# Designing a minibinder against a winged helix-turn-helix regulator

A phenylalanine juts from one helix of this target, a winged helix-turn-helix transcriptional regulator from Alphaproteobacteria, and both helices of a 63-residue starting minibinder met around it. No binder here was made or assayed: all structures and binding effects are predictions.

Target sequence: MRKSFDRYVADFGVTRSLWSLIAVVARRPGTTQRAIAEALEMSEASAGRLVDRLVAEGLLERREREDDRRARAVYLTPKADPLLEQMANMARQREEWMFRGMTEEELEQLRALLEKLHTNLNPGSMNSSAEAS

Starting binder: MSFREILKKIIRPLIKIFKHEMEIFEFEADYRRKRGQPSKRTERAFEIAKEVVKVLEALEKNL

Predicted complex (target, then binder):
Amino acid sequence: MRKSFDRYVADFGVTRSLWSLIAVVARRPGTTQRAIAEALEMSEASAGRLVDRLVAEGLLERREREDDRRARAVYLTPKADPLLEQMANMARQREEWMFRGMTEEELEQLRALLEKLHTNLNPGSMNSSAEAS
Amino acid sequence: MSFREILKKIIRPLIKIFKHEMEIFEFEADYRRKRGQPSKRTERAFEIAKEVVKVLEALEKNL
Repeated sequence: MRKSFDRYVADFGVTRSLWSLIAVVARRPGTTQRAIAEALEMSEASAGRLVDRLVAEGLLERREREDDRRARAVYLTPKADPLLEQMANMARQREEWMFRGMTEEELEQLRALLEKLHTNLNPGSMNSSAEAS
Repeated sequence: MSFREILKKIIRPLIKIFKHEMEIFEFEADYRRKRGQPSKRTERAFEIAKEVVKVLEALEKNL
């Protein structure tokens, strides 16, 4: 059975790309469309179209930057607050589903084991660990 | 198709999936933090997803 994340997002007419864009702006209010495009690994034109849609829906707004008139800053509006809460609730549900049955200690062990594995796969990172053993 | 070639085809999509998971947990962690309700479990979920991406990228490099 599929978790409700994608369904919940679809009910609000938000695609995965729109979701990621909203999340970026929520984390970094005042970011530029160029920075959004880089974060989403898409063209500036594509990012601009997504921003245009969200501005038209009243969820985002653009402001001119004091130090750079050509680089407009992107902000969420208060109208986005209910959507942000829904996104956070869906993220919590996904987290609870993905890590169900795991204790805090088990999660930390998993994190540490993954870090070790990454170190072993990256020869440049292994120098100090190998010497200690 | 060899096992290595199958892995090469699978790893890139897995990286994309876990990058999205990383974004989801990063958003949740930031949201809670800005509301004065940080969650150690959510921060750890983010770090785990991040490490999975690092591991997968390292594996891709070695294939």

That phenylalanine was the target's Phe99. A script chose the mutations, applying each set to the current lead, initially the starting binder. Below, mutated residues belong to the binder, and the residues they touch belong to the target.

## Trial 1: p.Phe27Tyr/p.Glu51Ala

Phe27, on the binder's first helix, lay against target Trp19, Ala23, Ala26, Leu84, Met87 and Ala88. Glu51, on the second, touched Leu114 and Glu115. The ranking hardly moved, so the lead stayed. Tyr27 lost Trp19 and Ala26 but hydrogen-bonded to the Leu84 backbone, possibly an even trade, while Ala51 kept only Leu114.

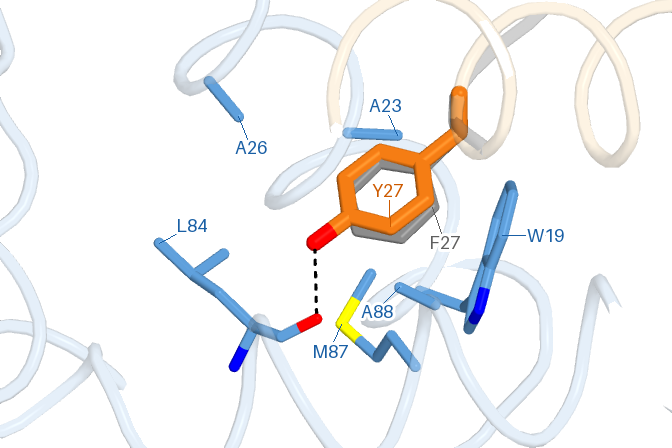
Binder p.Phe27Tyr near target Trp19, Leu84 and Met87, with the old side chain gray, the new one orange and target residues blue. The close-ups each come from a single predicted structure, whose polar contacts are dashed; some don't hold up in repeat predictions, and the text doesn't count them.

## Trial 2: p.His20Tyr/p.Lys34Leu

His20 rested on target Arg16 and Trp19, and Lys34 hydrogen-bonded to the backbone of Ala26 and Arg27. The variant ranked lower and was dropped. Tyr20 let go of Trp19, and Leu34, whose side chain cannot donate hydrogen bonds, found no lasting partner. Either change may have hurt.

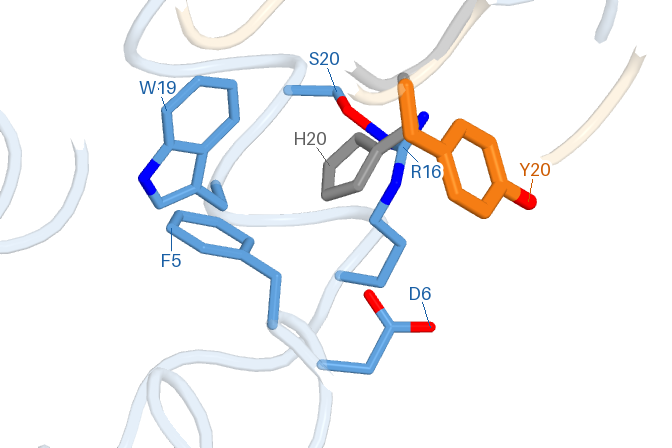
Binder p.His20Tyr beside target Arg16 and Trp19.

## Trial 3: p.Asp30Trp/p.Arg32Lys

On the first helix, Asp30 touched target Arg27, while Arg32 sat near the similarly charged Arg92. The pair was predicted to improve binding and became the current lead. Trp30 covered Ala26 and Arg27, and Lys32 formed a salt bridge with Glu95, although binder Lys34 lost its bond to Ala26. Broader packing and better charge pairing were both plausible causes.

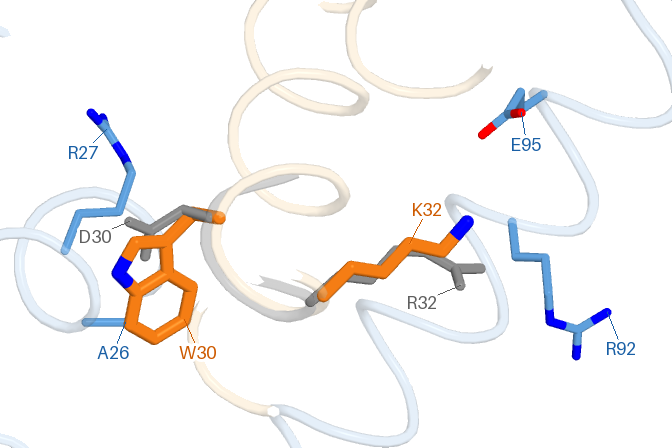
Binder p.Asp30Trp/p.Arg32Lys with target Ala26, Arg27, Arg92 and Glu95.

## Trial 4: p.Glu47Val/p.Glu51Tyr

Along the second helix, Glu47 leaned on target Arg111, and Glu51 on Leu114 and Glu115. Predicted binding was essentially unchanged, and neither mutation was kept. Val47 still met Arg111, and Tyr51 also reached His118, an extra contact with no evident benefit.

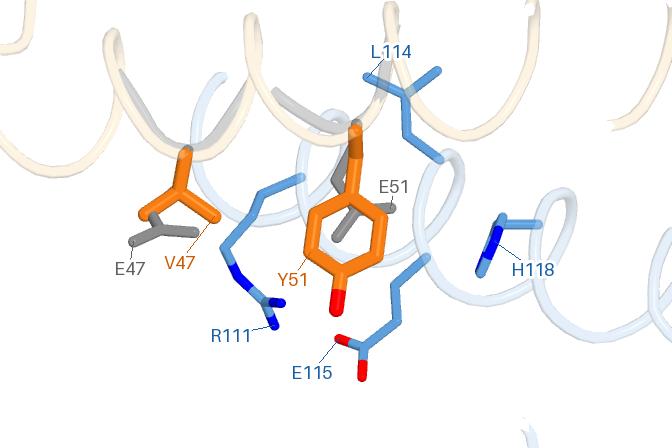
Binder p.Glu47Val/p.Glu51Tyr facing target Arg111, Leu114, Glu115 and His118.

## Trial 5: p.Glu21Leu/p.Ala45Leu

Glu21 made a salt bridge with target Arg94 and touched Met98; little Ala45 sat against Glu95 and Phe99. The modelled interface deteriorated, leaving the lead in place. Leu21 gave up the salt bridge. Leu45 reached Leu107, but binder Phe25 lost Met98, so crowding between the helices may have added to the cost.

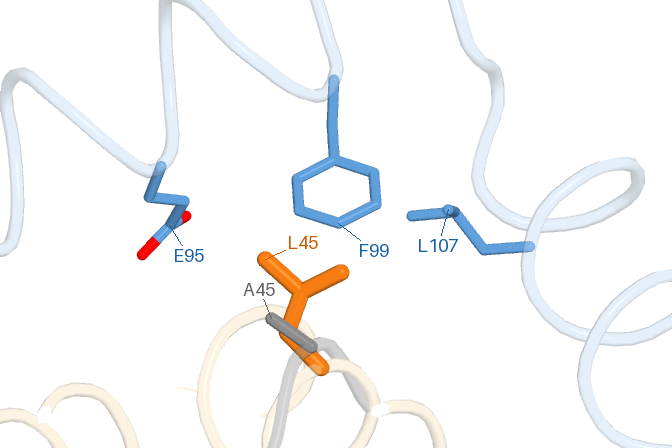
Binder p.Ala45Leu against target Glu95, Phe99 and Leu107.

## Trial 6: p.Lys19Asn/p.Arg44Tyr/p.Ile48Gly/p.Glu51Met

Lys19 paired with target Glu41, and Arg44 paired with Glu108 while touching Leu107. Ile48 nestled among Phe99, Leu107, Leu110 and Arg111, and Glu51 met Leu114 and Glu115. This combination was predicted to bind more weakly and was discarded.

Tyr44 and Met51 picked up contacts, but Asn19 lost the salt bridge and Gly48 only grazed the target. Glycine probably left a hydrophobic hollow empty and loosened the helix, though its effect was not isolated.

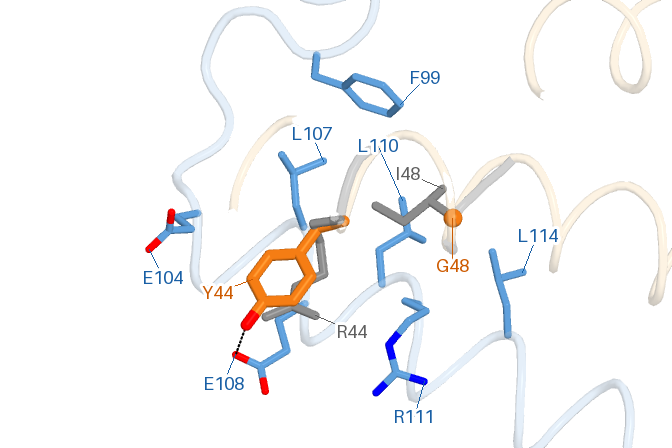
Binder p.Arg44Tyr/p.Ile48Gly near target Phe99, Leu107, Glu108 and Leu110.

## Trial 7: p.Glu21Asp/p.Glu28Pro/p.Glu47Asp/p.Ala58Gly

Glu21 touched target Arg94 and Met98, while Glu28 lay on Ala91 and Arg92, close to the like charge of Glu95. Glu47 met Arg111, and Ala58 met Leu121. The design ranked far lower and was abandoned.

Asp21 kept the Arg94 salt bridge and Asp47 kept Arg111, but Gly58 lost Leu121. Pro28 shifted toward Trp19 and Ala88, and binder Phe25 came off Phe99. Proline lacks the backbone hydrogen that a helix needs, making distortion a likely contributor.

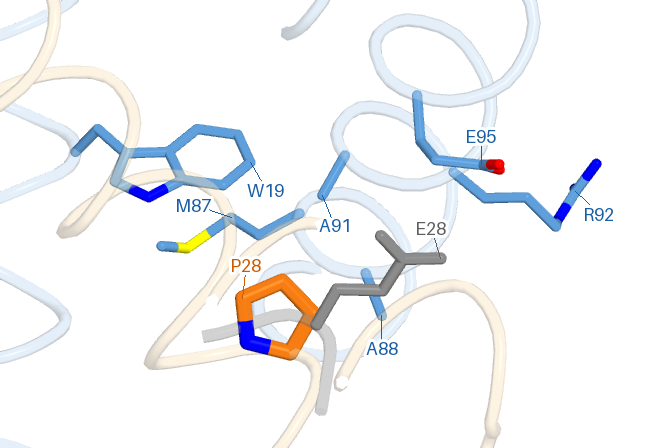
Binder p.Glu28Pro among target Trp19, Ala88, Ala91 and Glu95.

## Trial 8: p.Lys16Pro/p.Glu23Arg/p.Glu28Leu/p.Arg44Leu

Lys16 had no regular partner, and Glu23 hydrogen-bonded to target Ser20. Glu28 sat on Ala91, Arg92 and Glu95, while Arg44 touched Leu107 and paired with Glu108, near positive Arg111. These mutations were predicted to stabilize the complex, and all were carried into the new lead.

Pro16 stayed clear of the target, Arg23 reached Leu40, Leu28 added Ala88, and Leu44 retained Leu107 and Glu108. Several salt bridges disappeared, including binder Lys32's. Replacing like-charge neighbors with nonpolar packing may have outweighed those losses, but no single mutation could be credited.

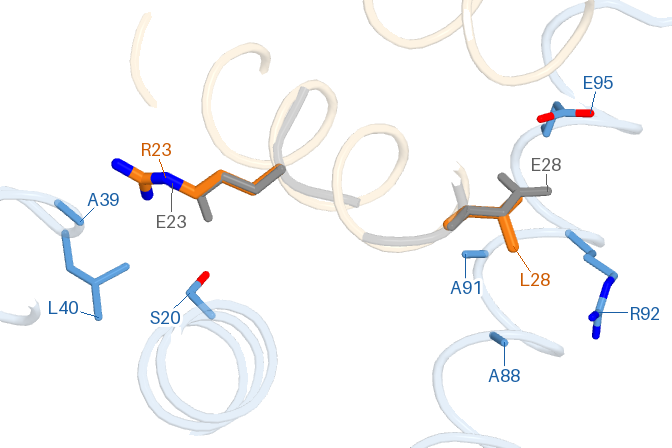
Binder p.Glu23Arg/p.Glu28Leu with target Ser20, Leu40, Ala88 and Glu95.

## Trial 9: p.His20Gln/p.Glu26Arg

His20 touched target Arg16 and Trp19, and Glu26 formed a salt bridge with Arg27. The variant ranked level with the current lead, which was retained. Gln20 exchanged Trp19 for a hydrogen bond to Ser20. Arg26 put like charges together, suggesting that the original bridge contributed little.

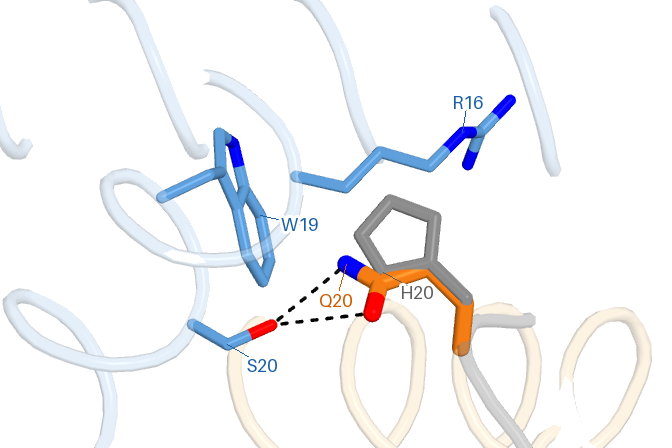
Binder p.His20Gln next to target Arg16, Trp19 and Ser20.

## Trial 10: p.Leu44Phe/p.Glu47Ile/p.Ile48Phe/p.Val52Met

On the second helix, Leu44 covered target Leu107 and Glu108, Glu47 met Arg111, Ile48 occupied the hollow beside Phe99, and Val52 touched Leu114. Together the changes were predicted to impair binding, so none survived. Ile47 and Met52 kept their partners, but Phe44 lost Glu108, and Phe48 traded Leu107 and Arg111 for Leu114. Rigid rings may have fitted this surface less well than branched side chains.

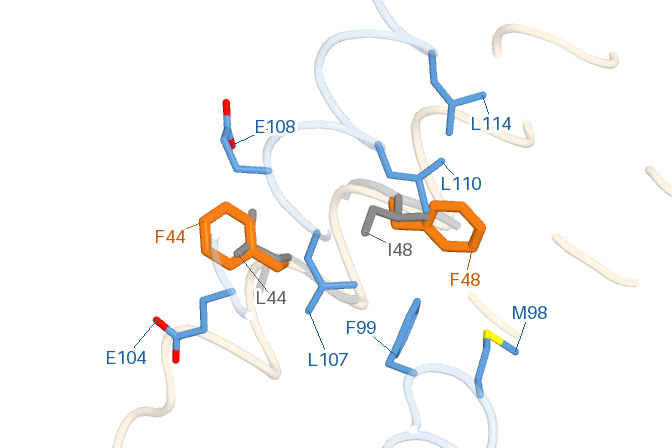
Binder p.Leu44Phe/p.Ile48Phe over target Phe99, Leu107, Leu110 and Leu114.

## Trial 11: p.Phe25Leu/p.Arg41Phe/p.Glu47Pro/p.Leu59Ile

Phe25 spanned target Arg94, Glu95, Met98 and Phe99, and Arg41 hydrogen-bonded to the backbone of Phe99 and Met102. Glu47 touched Arg111, and Leu59 touched Leu121. The result ranked lower and was set aside.

Leu25 lost Arg94 and Met98, while Phe41 lay on Glu95, Phe99 and Leu107 without the backbone bonds. Pro47 and Ile59 kept their contacts. Reduced packing, missing hydrogen bonds and a proline within a helix were all possible causes.

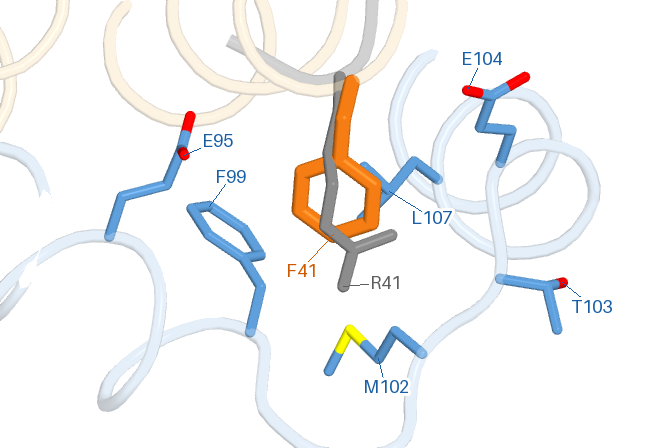
Binder p.Arg41Phe near target Glu95, Phe99, Met102 and Leu107.

## Trial 12: p.Phe3Leu/p.Glu47Gln

Phe3 had no consistent target contact, and Glu47 rested on Arg111. The modelled interface held steady, and the lead stood. Leu3 stayed away from the target and Gln47 still touched Arg111, so negative charge there appeared dispensable.

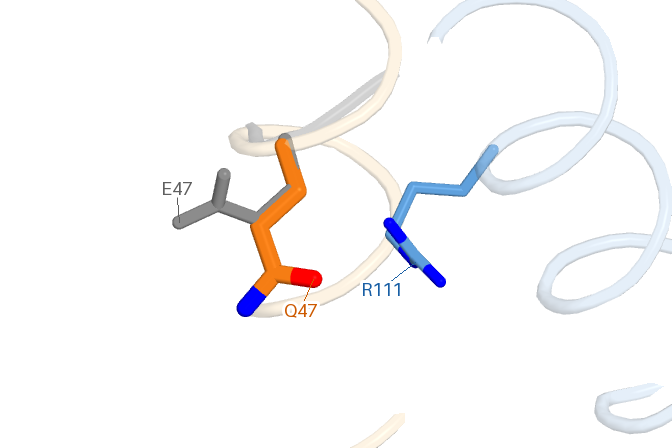
Binder p.Glu47Gln beside target Arg111.

## Trial 13: p.His20Gln/p.Leu28Asn/p.Glu47Met/p.Asn62Gln

His20 met target Arg16 and Trp19, and Leu28 covered Ala88, Ala91, Arg92 and Glu95. Glu47 touched Arg111, while Asn62 just brushed Leu121. No clear change in binding was predicted, and the set was not adopted.

Asn28 packed only against Ala91 but hydrogen-bonded to Glu95. Gln20 bonded to Ser20 and Gln62 to the Leu121 backbone, while Met47 stayed on Arg111. These polar contacts may have offset the lost packing.

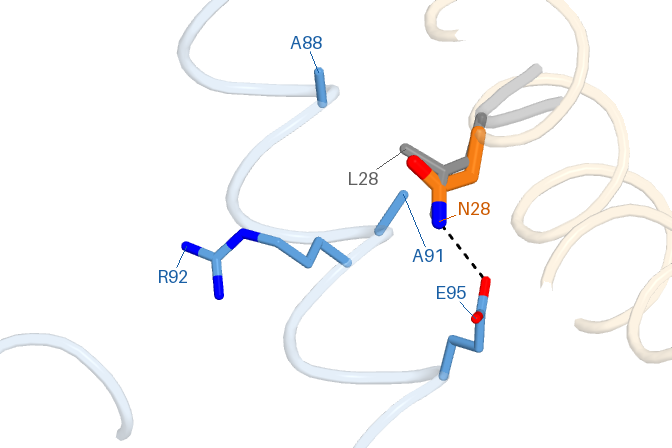
Binder p.Leu28Asn with target Ala88, Ala91, Arg92 and Glu95.

## Trial 14: p.Leu28Asn/p.Ile48Glu

Leu28 again started on target Ala88, Ala91, Arg92 and Glu95, with Ile48 among Phe99, Leu107, Leu110 and Arg111. This pair was predicted to destabilize the complex severely and was rejected.

Asn28 behaved as in trial 13, where it was tolerated, which pointed toward Glu48. The glutamate kept isoleucine's neighbors and even hydrogen-bonded to the Arg111 backbone. However, burying a charge among hydrophobic residues strips away its water, a cost that one bond probably could not repay.

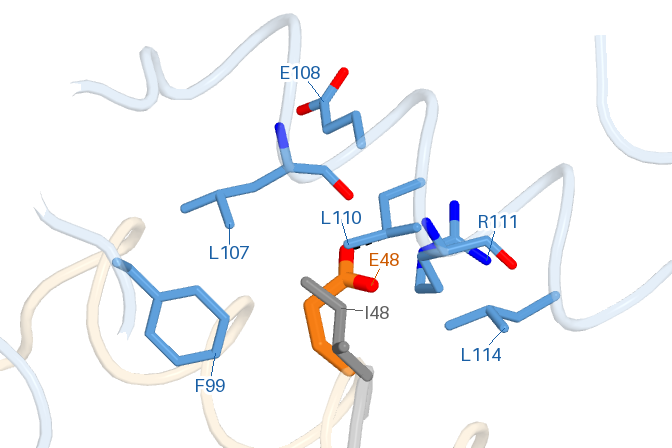
Binder p.Ile48Glu among target Phe99, Leu107, Leu110 and Arg111.

## Trial 15: p.Lys19Arg/p.His20Phe/p.Leu44His/p.Val55Lys

Lys19 paired with target Glu41, and His20 touched Arg16 and Trp19. Leu44 covered Leu107 and Glu108, while Val55 sat on Leu117 and His118. Predicted binding was much weaker, and the lead was unchanged.

Arg19 and Phe20 preserved their contacts. His44 moved to Glu104, Lys55 turned toward Glu115 to form a salt bridge, and binder Phe25 lost Phe99. Uncovering the target's leucines likely contributed to the decline.

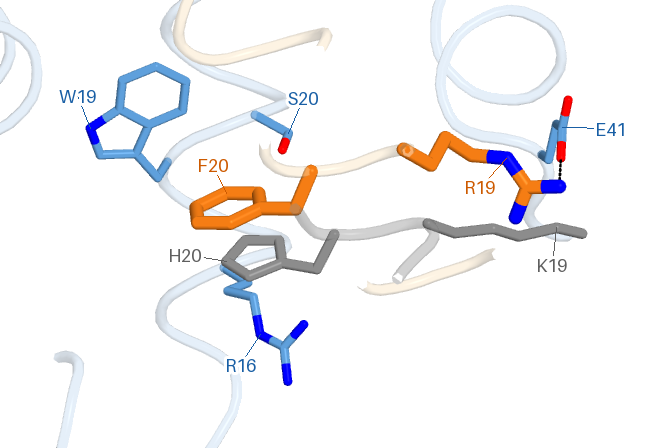
Binder p.Lys19Arg/p.His20Phe with target Arg16, Trp19 and Glu41.

## Trial 16: p.Glu26Arg/p.Lys32Gln

Glu26 paired with target Arg27, and Lys32 now lay near positive Arg92. The design ranked about the same and did not displace the lead. Arg26 introduced a like-charge pairing, while Gln32 removed one and left the interface. The effects may have cancelled, though trial 9 suggested that Arg26 cost little anyway.

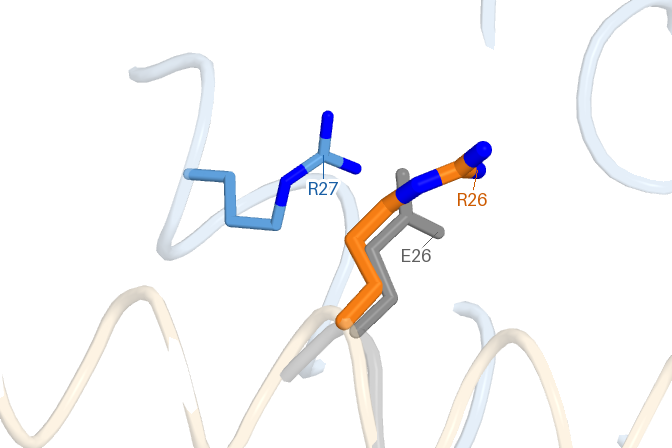
Binder p.Glu26Arg beside target Arg27.

## Trial 17: p.Arg23Lys/p.Phe27Leu/p.Leu28Phe/p.Thr42Ile

Arg23 touched target Leu40, and Phe27 lay among Trp19, Ala23, Leu84, Met87 and Ala88. Leu28 stretched from Ala88 to Glu95, to which Thr42 was hydrogen-bonded. The modelled interface deteriorated sharply, and the mutations were dropped.

Lys23 lost Leu40, Leu27 lost Leu84 and Ala88, and Phe28 lost Glu95. Ile42 touched Glu95 without a hydrogen bond. An underfilled pocket at position 27 was one plausible cause among several.

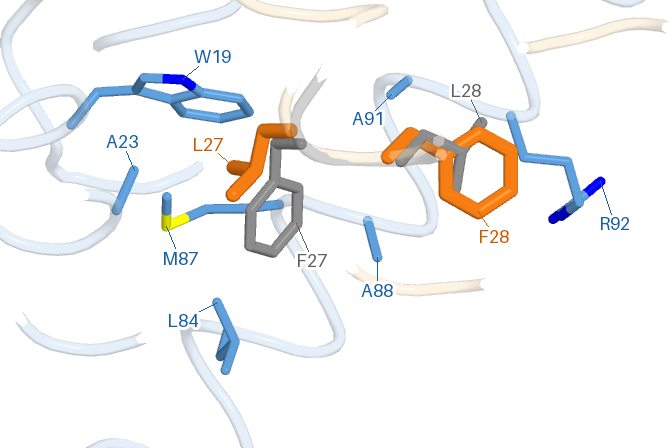
Binder p.Phe27Leu/p.Leu28Phe near target Trp19, Leu84, Ala88 and Ala91.

## What this target wants

The best design came from trial 8 and included the mutations from trial 3. It ranked higher than the start, with a confidently predicted interface.

Final binder: MSFREILKKIIRPLIPIFKHEMRIFEFLAWYKRKRGQPSKRTELAFEIAKEVVKVLEALEKNL

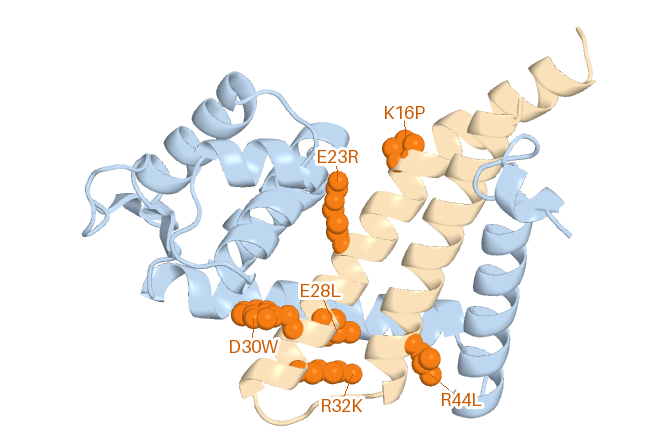
The final complex, with the target pale blue, the binder pale orange and side chains that differ from the start as orange spheres.

Most mutations came in groups, so individual preferences remain inferences. The predictions favor a hydrophobic center: binder Phe25 and Ile48 around target Phe99, an aromatic ring at binder position 27 near Met87, and Val55 on target Leu117. Binder Trp30, Leu28 and Leu44 extended that packing in the higher-ranking designs, although asparagine was tolerated at 28.

Around this center, the predictions favor keeping binder Ala45 small and retaining the polar links from binder Glu21 to target Arg94, Thr42 to Glu95, and Arg41 to the Phe99 and Met102 backbone. Binder positions 26, 47 and 51 appeared permissive.

The changes to avoid, judging by the lower-ranking designs, are charge, glycine or a bulky ring at binder position 48, lysine at 55, aromatic residues at 44, smaller side chains at 25 or 27, and proline at 28 or 47, within the contacting helices.